Minibinder design against a HicB-like antitoxin

The binder covered a surface of strands and loops dotted with acidic residues, together with one side of a neighbouring helix. This surface belonged to a HicB-like antitoxin domain-containing protein from Rhodospirillales.

Target sequence: MQKTFPVVIETDEAGGYSAFFPDLPGCAGAGDTVEECYSDATQALVMHLAGMLEDGDPIPDATRLADVVVDDDVQVADLLLVTATVPGRKTRINTTLDSALLAAIDGVTTNRSAFLEDAALAELKRRNSAP

Starting minibinder, 94 residues: EVFLFFYDKNGNLLMRTRISEEEAERLISAGKSGIRVELEYDPDVEPPRPEDEDIEVPPHMRRALIRIGRQALRAAGFSPEDLKGLTVRVVRRR

Modelled complex:
Amino acid sequence: MQKTFPVVIETDEAGGYSAFFPDLPGCAGAGDTVEECYSDATQALVMHLAGMLEDGDPIPDATRLADVVVDDDVQVADLLLVTATVPGRKTRINTTLDSALLAAIDGVTTNRSAFLEDAALAELKRRNSAP
Amino acid sequence: EVFLFFYDKNGNLLMRTRISEEEAERLISAGKSGIRVELEYDPDVEPPRPEDEDIEVPPHMRRALIRIGRQALRAAGFSPEDLKGLTVRVVRRR
Repeated sequence: MQKTFPVVIETDEAGGYSAFFPDLPGCAGAGDTVEECYSDATQALVMHLAGMLEDGDPIPDATRLADVVVDDDVQVADLLLVTATVPGRKTRINTTLDSALLAAIDGVTTNRSAFLEDAALAELKRRNSAP
Repeated sequence: EVFLFFYDKNGNLLMRTRISEEEAERLISAGKSGIRVELEYDPDVEPPRPEDEDIEVPPHMRRALIRIGRQALRAAGFSPEDLKGLTVRVVRRR
């Protein structure tokens, strides 16, 4: 599953950067630089969405970047979009596939596991059973 | 156990929540796995106990926690003005 949300990165005189998501209360990041903070917020977003899916909570709609309203006491360093791919916790599985199918897959990708995950997600979406 | 206690600018305790030991370690070390804290406003707030030990967190992590707390309290109906000056106390309870 892939989702995109706006993130607000803030700073103040105490230094460092913190990030929060207007649409996802409780999801935050931090770092010594904007880049580190953004990376941390990305990881936080992945974890937050994974937790919501595990708990069966509905994923909220993202606020458009242009529509984000920030309180006047927030010193905004950046307003950015964060995209997270959330496959949930990865679990090793053993499965058997037709060898010709595996060869065809390997012919179009260098990452078999990612290909199979993407295909499974697409099939779930097609079946119109996606929550 | 690790708890977050949120106070308004007048020192009134507004919210308490528990976080996992895993999340607490990230806060202490300024970890690289982000912050995920589920906050829910509860008007029946139990104050800190005498045996609770304060945990120091980096300033930017403290700011992130305060922002998350403001988001939760805003959702519970507190005005932005009432939440200016919000502070957080991070404690470990044995």

All structures and binding outcomes here were computed rather than measured. At the start, a binder loop spanning Ser33 to Glu38 ran past target Gly26, Ala28, Asp40 and His48, while the binder's second helix lay across the target's strands and acidic loops. Each candidate carried one or more swaps made on the current lead, the best design up to that point.

Predicted binding for p.Glu23Asn + p.Gly34Lys + p.Arg63Tyr was far weaker than for the starting design. The complex could not be modelled reliably. Binder Arg63 had formed a salt bridge with target Asp12 and hydrogen bonds to Gly15, Gly16 and Ser18, a network that tyrosine was unlikely to reproduce. Binder Gly34 had bonded to target Asp40, whereas Glu23 had no lasting contact, but no swap could be blamed alone.

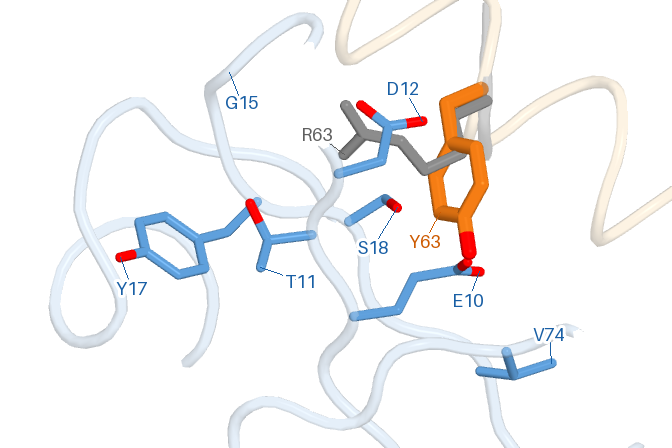
Binder p.Arg63Tyr laid onto the earlier pose, with the old side chain gray, the new one orange, and target residues including Glu10, Asp12 and Ser18 blue. Only one of the repeated predictions is pictured each time, with dashes for its possible hydrogen bonds; only those that persist from model to model count as bonds in the text.

With p.Ser33Glu + p.Arg67Ala + p.Lys84Pro, modelled binding deteriorated, and the binder's placement was uncertain. The swaps removed the charges that had paired with target Glu10 and Asp72 and put an acid where the binder had met target Asp40, plausibly a poor match for an acidic surface.

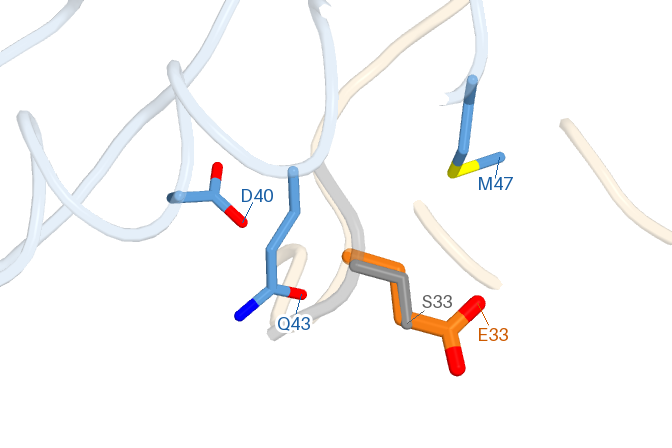
Binder p.Ser33Glu with target Asp40, Gln43 and Met47.

The next candidate was p.Arg36Tyr, and its predicted binding was on par with the current lead. Tyrosine kept the contact with target His48 and added Met47, while binder Ser33 lost its backbone hydrogen bond to target Asp40. A positive charge at binder position 36 seemed dispensable.

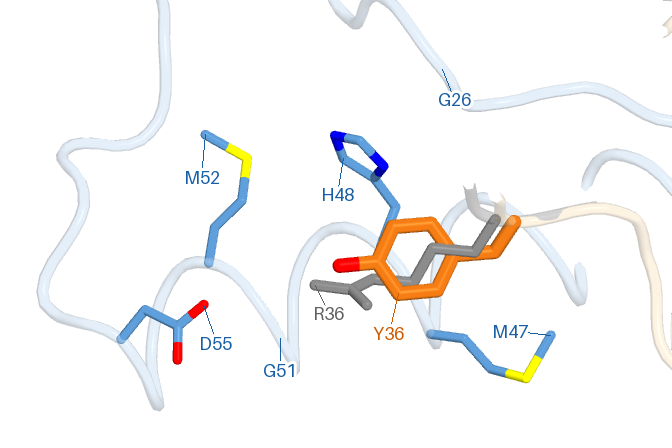
Binder p.Arg36Tyr with target Met47, His48 and Asp55.

The swap p.His60Lys strengthened predicted binding and gave a new lead. Lysine still lay against target Gly16, Ala30 and Gly31, and added a salt bridge to Asp32 and a backbone hydrogen bond to Ser18. Its longer reach and more dependable positive charge probably suited the nearby acid.

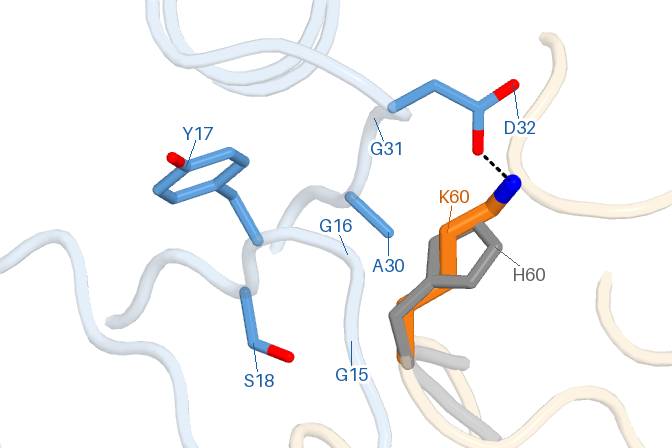
Binder p.His60Lys with target Gly16, Ala30, Gly31 and Asp32.

Computed binding for p.Arg36Thr + p.Ala64Pro + p.Arg70Asn fell far below that of the current lead, and no trustworthy complex emerged. Binder Ala64 had only grazed the target, but proline there may have distorted the second helix. Asparagine also lacked the charge with which binder Arg70 had engaged target Asp71 and Asp73.

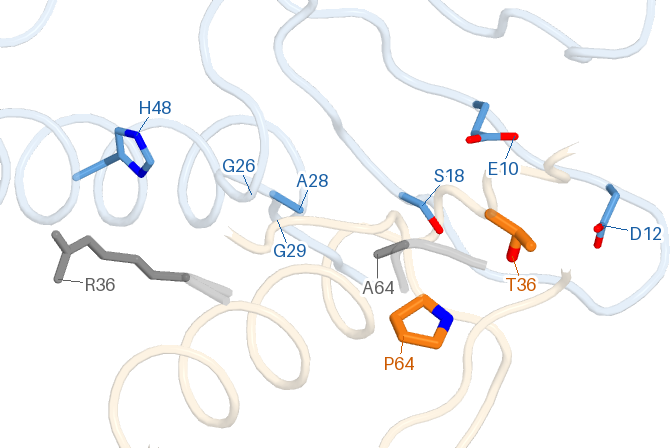
Binder p.Arg36Thr + p.Ala64Pro laid onto the earlier pose, with target Ser18, Ala28, Gly29 and His48.

With p.Ile35Phe + p.Arg63Leu + p.Lys84Arg, predicted binding deteriorated sharply. Binder Phe35 preserved the contacts with target Ala28, and binder Arg84 paired with target Asp72 and Asp73. Leucine occupied the same patch as binder Arg63 but made none of its salt-bridge or hydrogen-bond contacts, the likeliest cause of the drop, though not an isolated one.

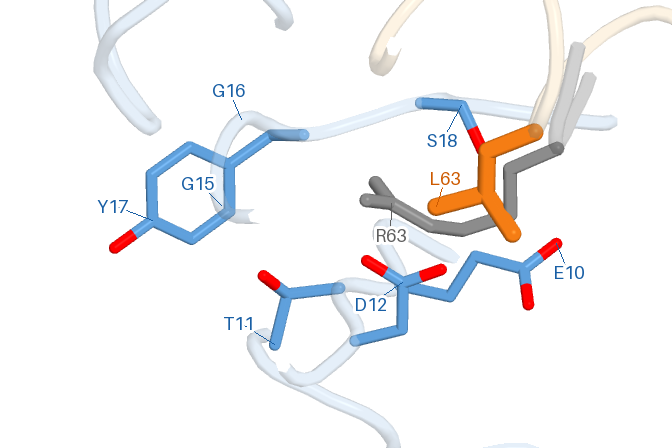
Binder p.Arg63Leu with target Asp12, Gly15, Gly16 and Ser18.

Next came p.Gly34Arg, whose modelled binding was weaker than the current lead's. Arginine hydrogen-bonded to target Gln43 and touched Ala44 and Met47, but glycine's backbone bond to target Asp40 disappeared. Glycine may have allowed a loop shape that long side chains disfavored, which would also fit the earlier candidate with lysine here.

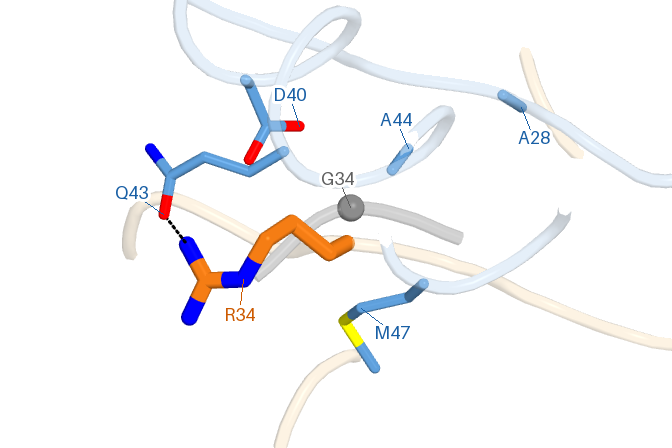
Binder p.Gly34Arg with target Asp40, Gln43, Ala44 and Met47.

The combination p.Ile35Leu + p.Arg36Tyr + p.Lys84Gln left predicted binding about as it was and was not kept. Leucine retained the contacts with target Ala28, tyrosine touched target His48 but not Met47, and glutamine gave up the salt bridge to target Asp72. That bridge was perhaps minor, or offset by a new one between binder Arg67 and target Asp73.

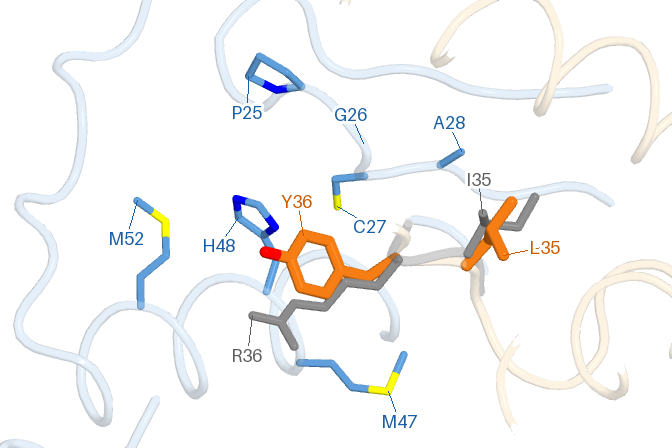
Binder p.Ile35Leu + p.Arg36Tyr with target Ala28, Met47 and His48.

Predicted affinity for p.Arg63Lys + p.Arg67His was much lower than for the current lead. Binder Lys63 kept the bonds to target Asp12 and Gly15 but lost the hydrogen bonds to Gly16 and Ser18. Binder His67 met target Glu10 with a hydrogen bond in place of a salt bridge. Either change could have mattered, as lysine lacks arginine's broad spread of hydrogen-bond donors and histidine is mostly uncharged.

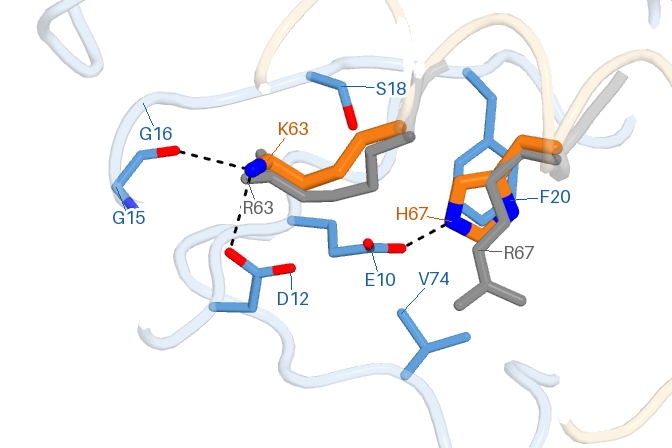
Binder p.Arg63Lys + p.Arg67His with target Glu10, Asp12, Ser18 and Phe20.

With p.Arg67Val, computed binding declined. Valine still rested against target Phe20 but could not pair with Glu10. Binder Arg70 took up that acid, while binder Ser33 and Lys60 lost backbone hydrogen bonds. Nonpolar contact alone was apparently no substitute for arginine here.

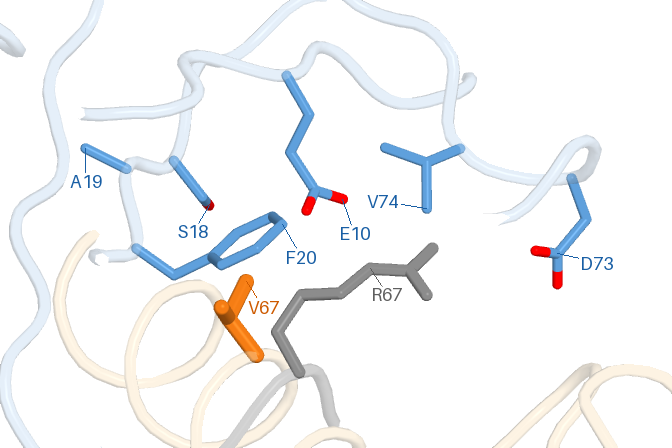
Binder p.Arg67Val with target Glu10, Phe20 and Asp73.

The following candidate was p.Arg26Trp + p.Arg36His + p.Arg67Phe, and its predicted binding was far weaker than the current lead's. Without a reliable bound structure, the cause stayed open. Binder Arg26 had only brushed target Met47, and binder Arg36 had already proved replaceable, so losing the bridge to target Glu10 was a reasonable suspect, as was the bulk of the new rings.

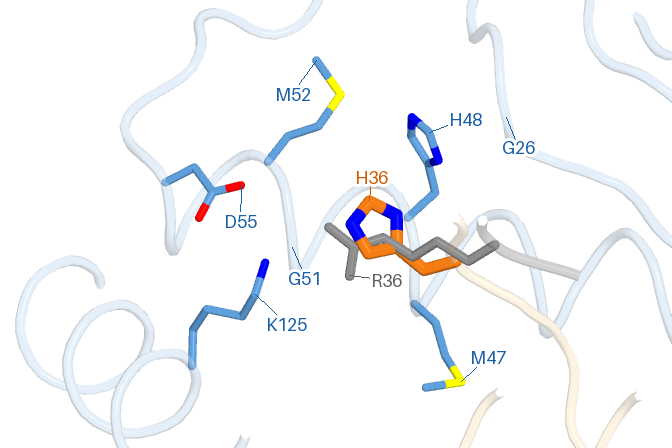
Binder p.Arg36His with target Met47, His48 and Asp55.

The swap p.Ser33Thr left modelled binding essentially unchanged and was not carried forward. Both residues bonded to target Asp40 through the binder's backbone, which probably made the extra methyl group unimportant.

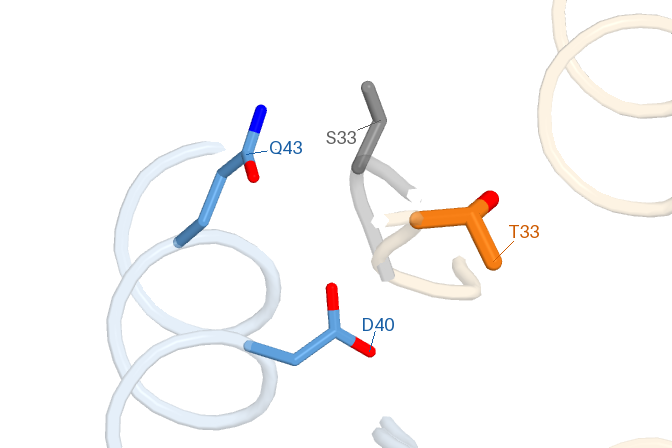
Binder p.Ser33Thr with target Asp40 and Gln43.

Predicted binding for p.Arg36Ser + p.Arg70Lys was stronger than for the current lead, and both swaps were kept. Serine stayed against target Met47 and His48 and gained a hydrogen bond to His48. Lysine held target Asp73 but not Asp71, and binder Arg67 also paired with Asp73. Credit could not be divided between the swaps. Binder Lys60 lost its backbone bond to target Ser18, suggesting that this bond was not essential.

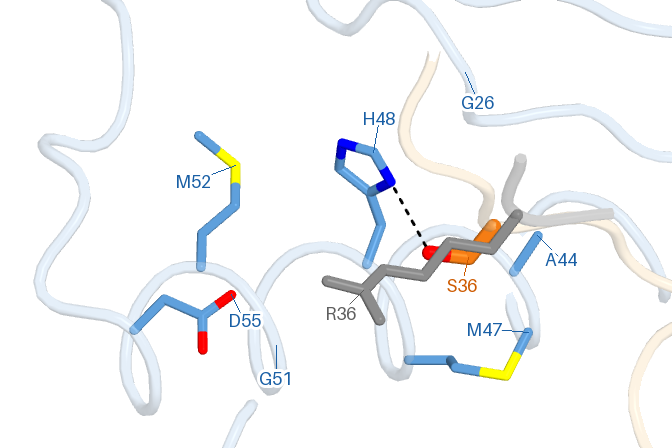
Binder p.Arg36Ser with target Ala44, Met47 and His48.

With p.Ile35Ala, predicted binding deteriorated relative to the new lead. The backbone hydrogen bond with target Ala28 survived, but the packing against it was lost, although binder Ile68 now touched that residue. A larger nonpolar side chain seemed useful for covering the target's small alanine.

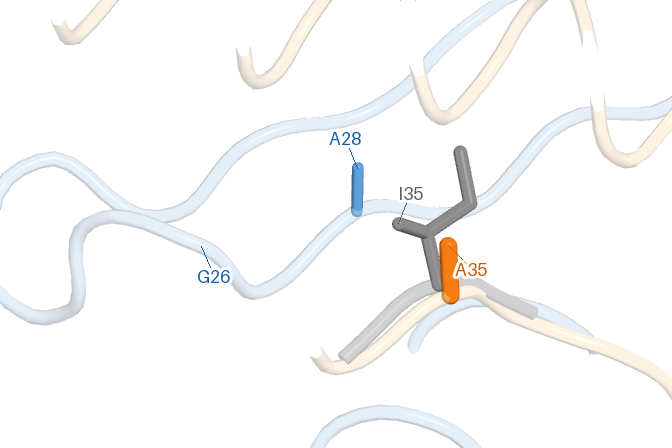
Binder p.Ile35Ala with target Gly26 and Ala28.

Next was p.Arg26Tyr + p.Ile35Leu + p.Val37Ala, whose computed binding was stronger, making it the current lead. Binder Tyr26 exchanged arginine's contact with target Met47 for hydrogen bonds to Asp40 and the Ala30 backbone. Leucine and alanine maintained the backbone pairing with target Ala28 and Gly26. Elsewhere, binder Lys32, Pro59 and Lys84 picked up contacts with target Gln43, Ala14 and Asp72, respectively. Tyrosine's bonds offered a plausible explanation, but that swap was never tested alone.

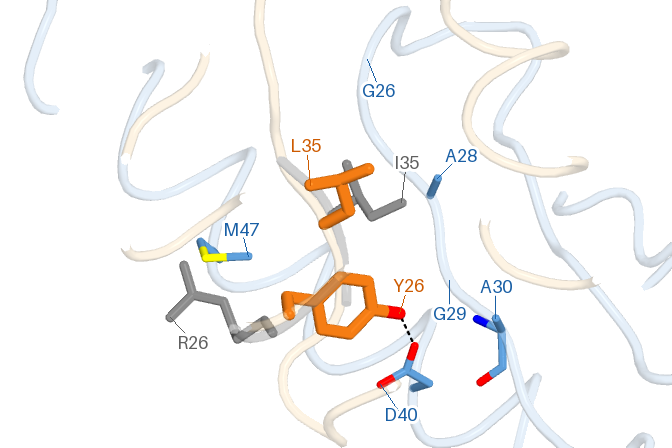
Binder p.Arg26Tyr + p.Ile35Leu with target Ala28, Ala30 and Asp40.

The swap p.Ser36Asn weakened predicted binding. Asparagine kept the hydrogen bond to target His48, added one to the Ala44 backbone and touched Cys27. However, it left target Met47, and binder Lys32 lost its backbone bond to target Gln43. The contacts did not clearly explain why the losses prevailed.

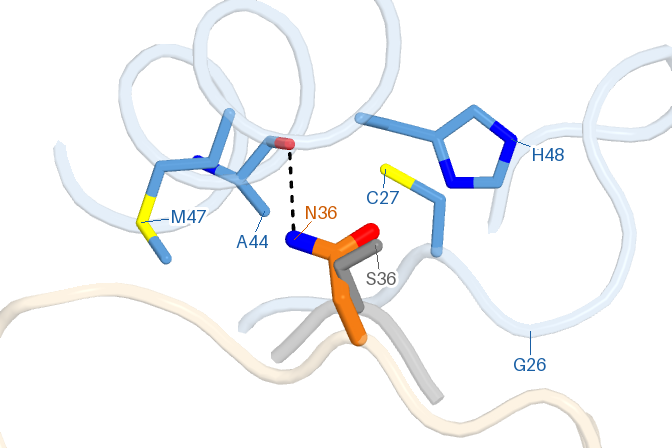
Binder p.Ser36Asn with target Cys27, Ala44, Met47 and His48.

Expected binding for p.Ser36Thr + p.Lys60Ser was weaker than for the current lead. Threonine reproduced serine's contacts, whereas binder Ser60 kept only target Gly16, losing Ala30, Gly31 and the Asp32 salt bridge. This pointed toward position 60, in line with the earlier gain from lysine, although the bond from binder Lys32 to target Gln43 also vanished.

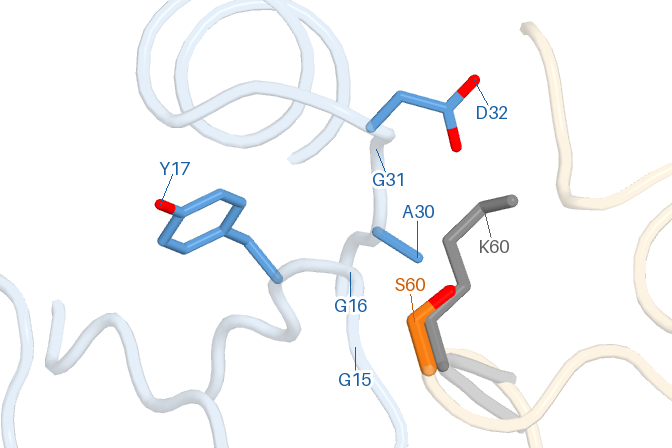
Binder p.Lys60Ser with target Gly16, Ala30, Gly31 and Asp32.

The best design overall carried p.Arg26Tyr + p.Ile35Leu + p.Arg36Ser + p.Val37Ala + p.His60Lys + p.Arg70Lys. Its predicted binding was far stronger than that of the starting design, and its interface was modelled with confidence.

Final sequence: EVFLFFYDKNGNLLMRTRISEEEAEYLISAGKSGLSAELEYDPDVEPPRPEDEDIEVPPKMRRALIRIGKQALRAAGFSPEDLKGLTVRVVRRR

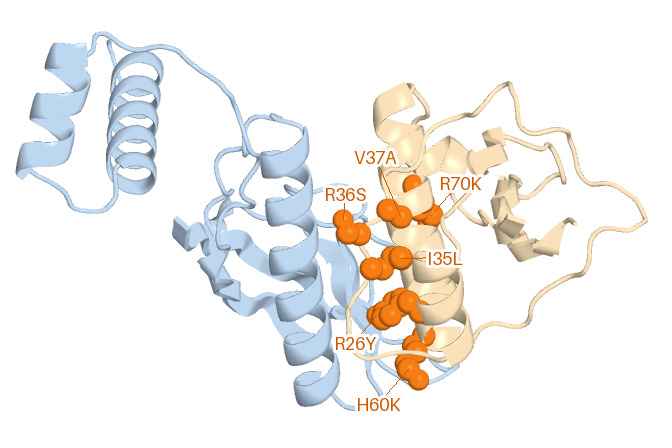
The whole final complex, with the target pale blue, the binder pale orange and the side chains that differ from the start as orange spheres.

Along the binder's second helix, the predictions favored long, positively charged side chains facing the target's acids: Lys60 toward target Asp32, Arg63 toward target Asp12 and the nearby backbone, Arg67 toward target Glu10, and Lys70 toward target Asp73. Single swaps supported the choices at 60 and 67. Every candidate lacking Arg63 fared far worse, though each had other changes. Binder Gln71, bonded to the target's backbone, and Arg74, paired with target Asp71, were never varied.

In the binder's loop, the predictions favored backbone bonds to target Gly26, Ala28 and Asp40, with serine or threonine at 33, glycine at 34 and isoleucine or leucine at 35. Serine at 36, facing target His48, alanine at 37, and tyrosine at 26 in the first helix, facing target Ala30 and Asp40, were favored only as parts of combinations. The predictions argued against stripping positive charge from the second helix, placing a long side chain at 34, shrinking 35 to alanine or replacing Ser36 with asparagine, and less certainly against an acid at 33 or proline at 64.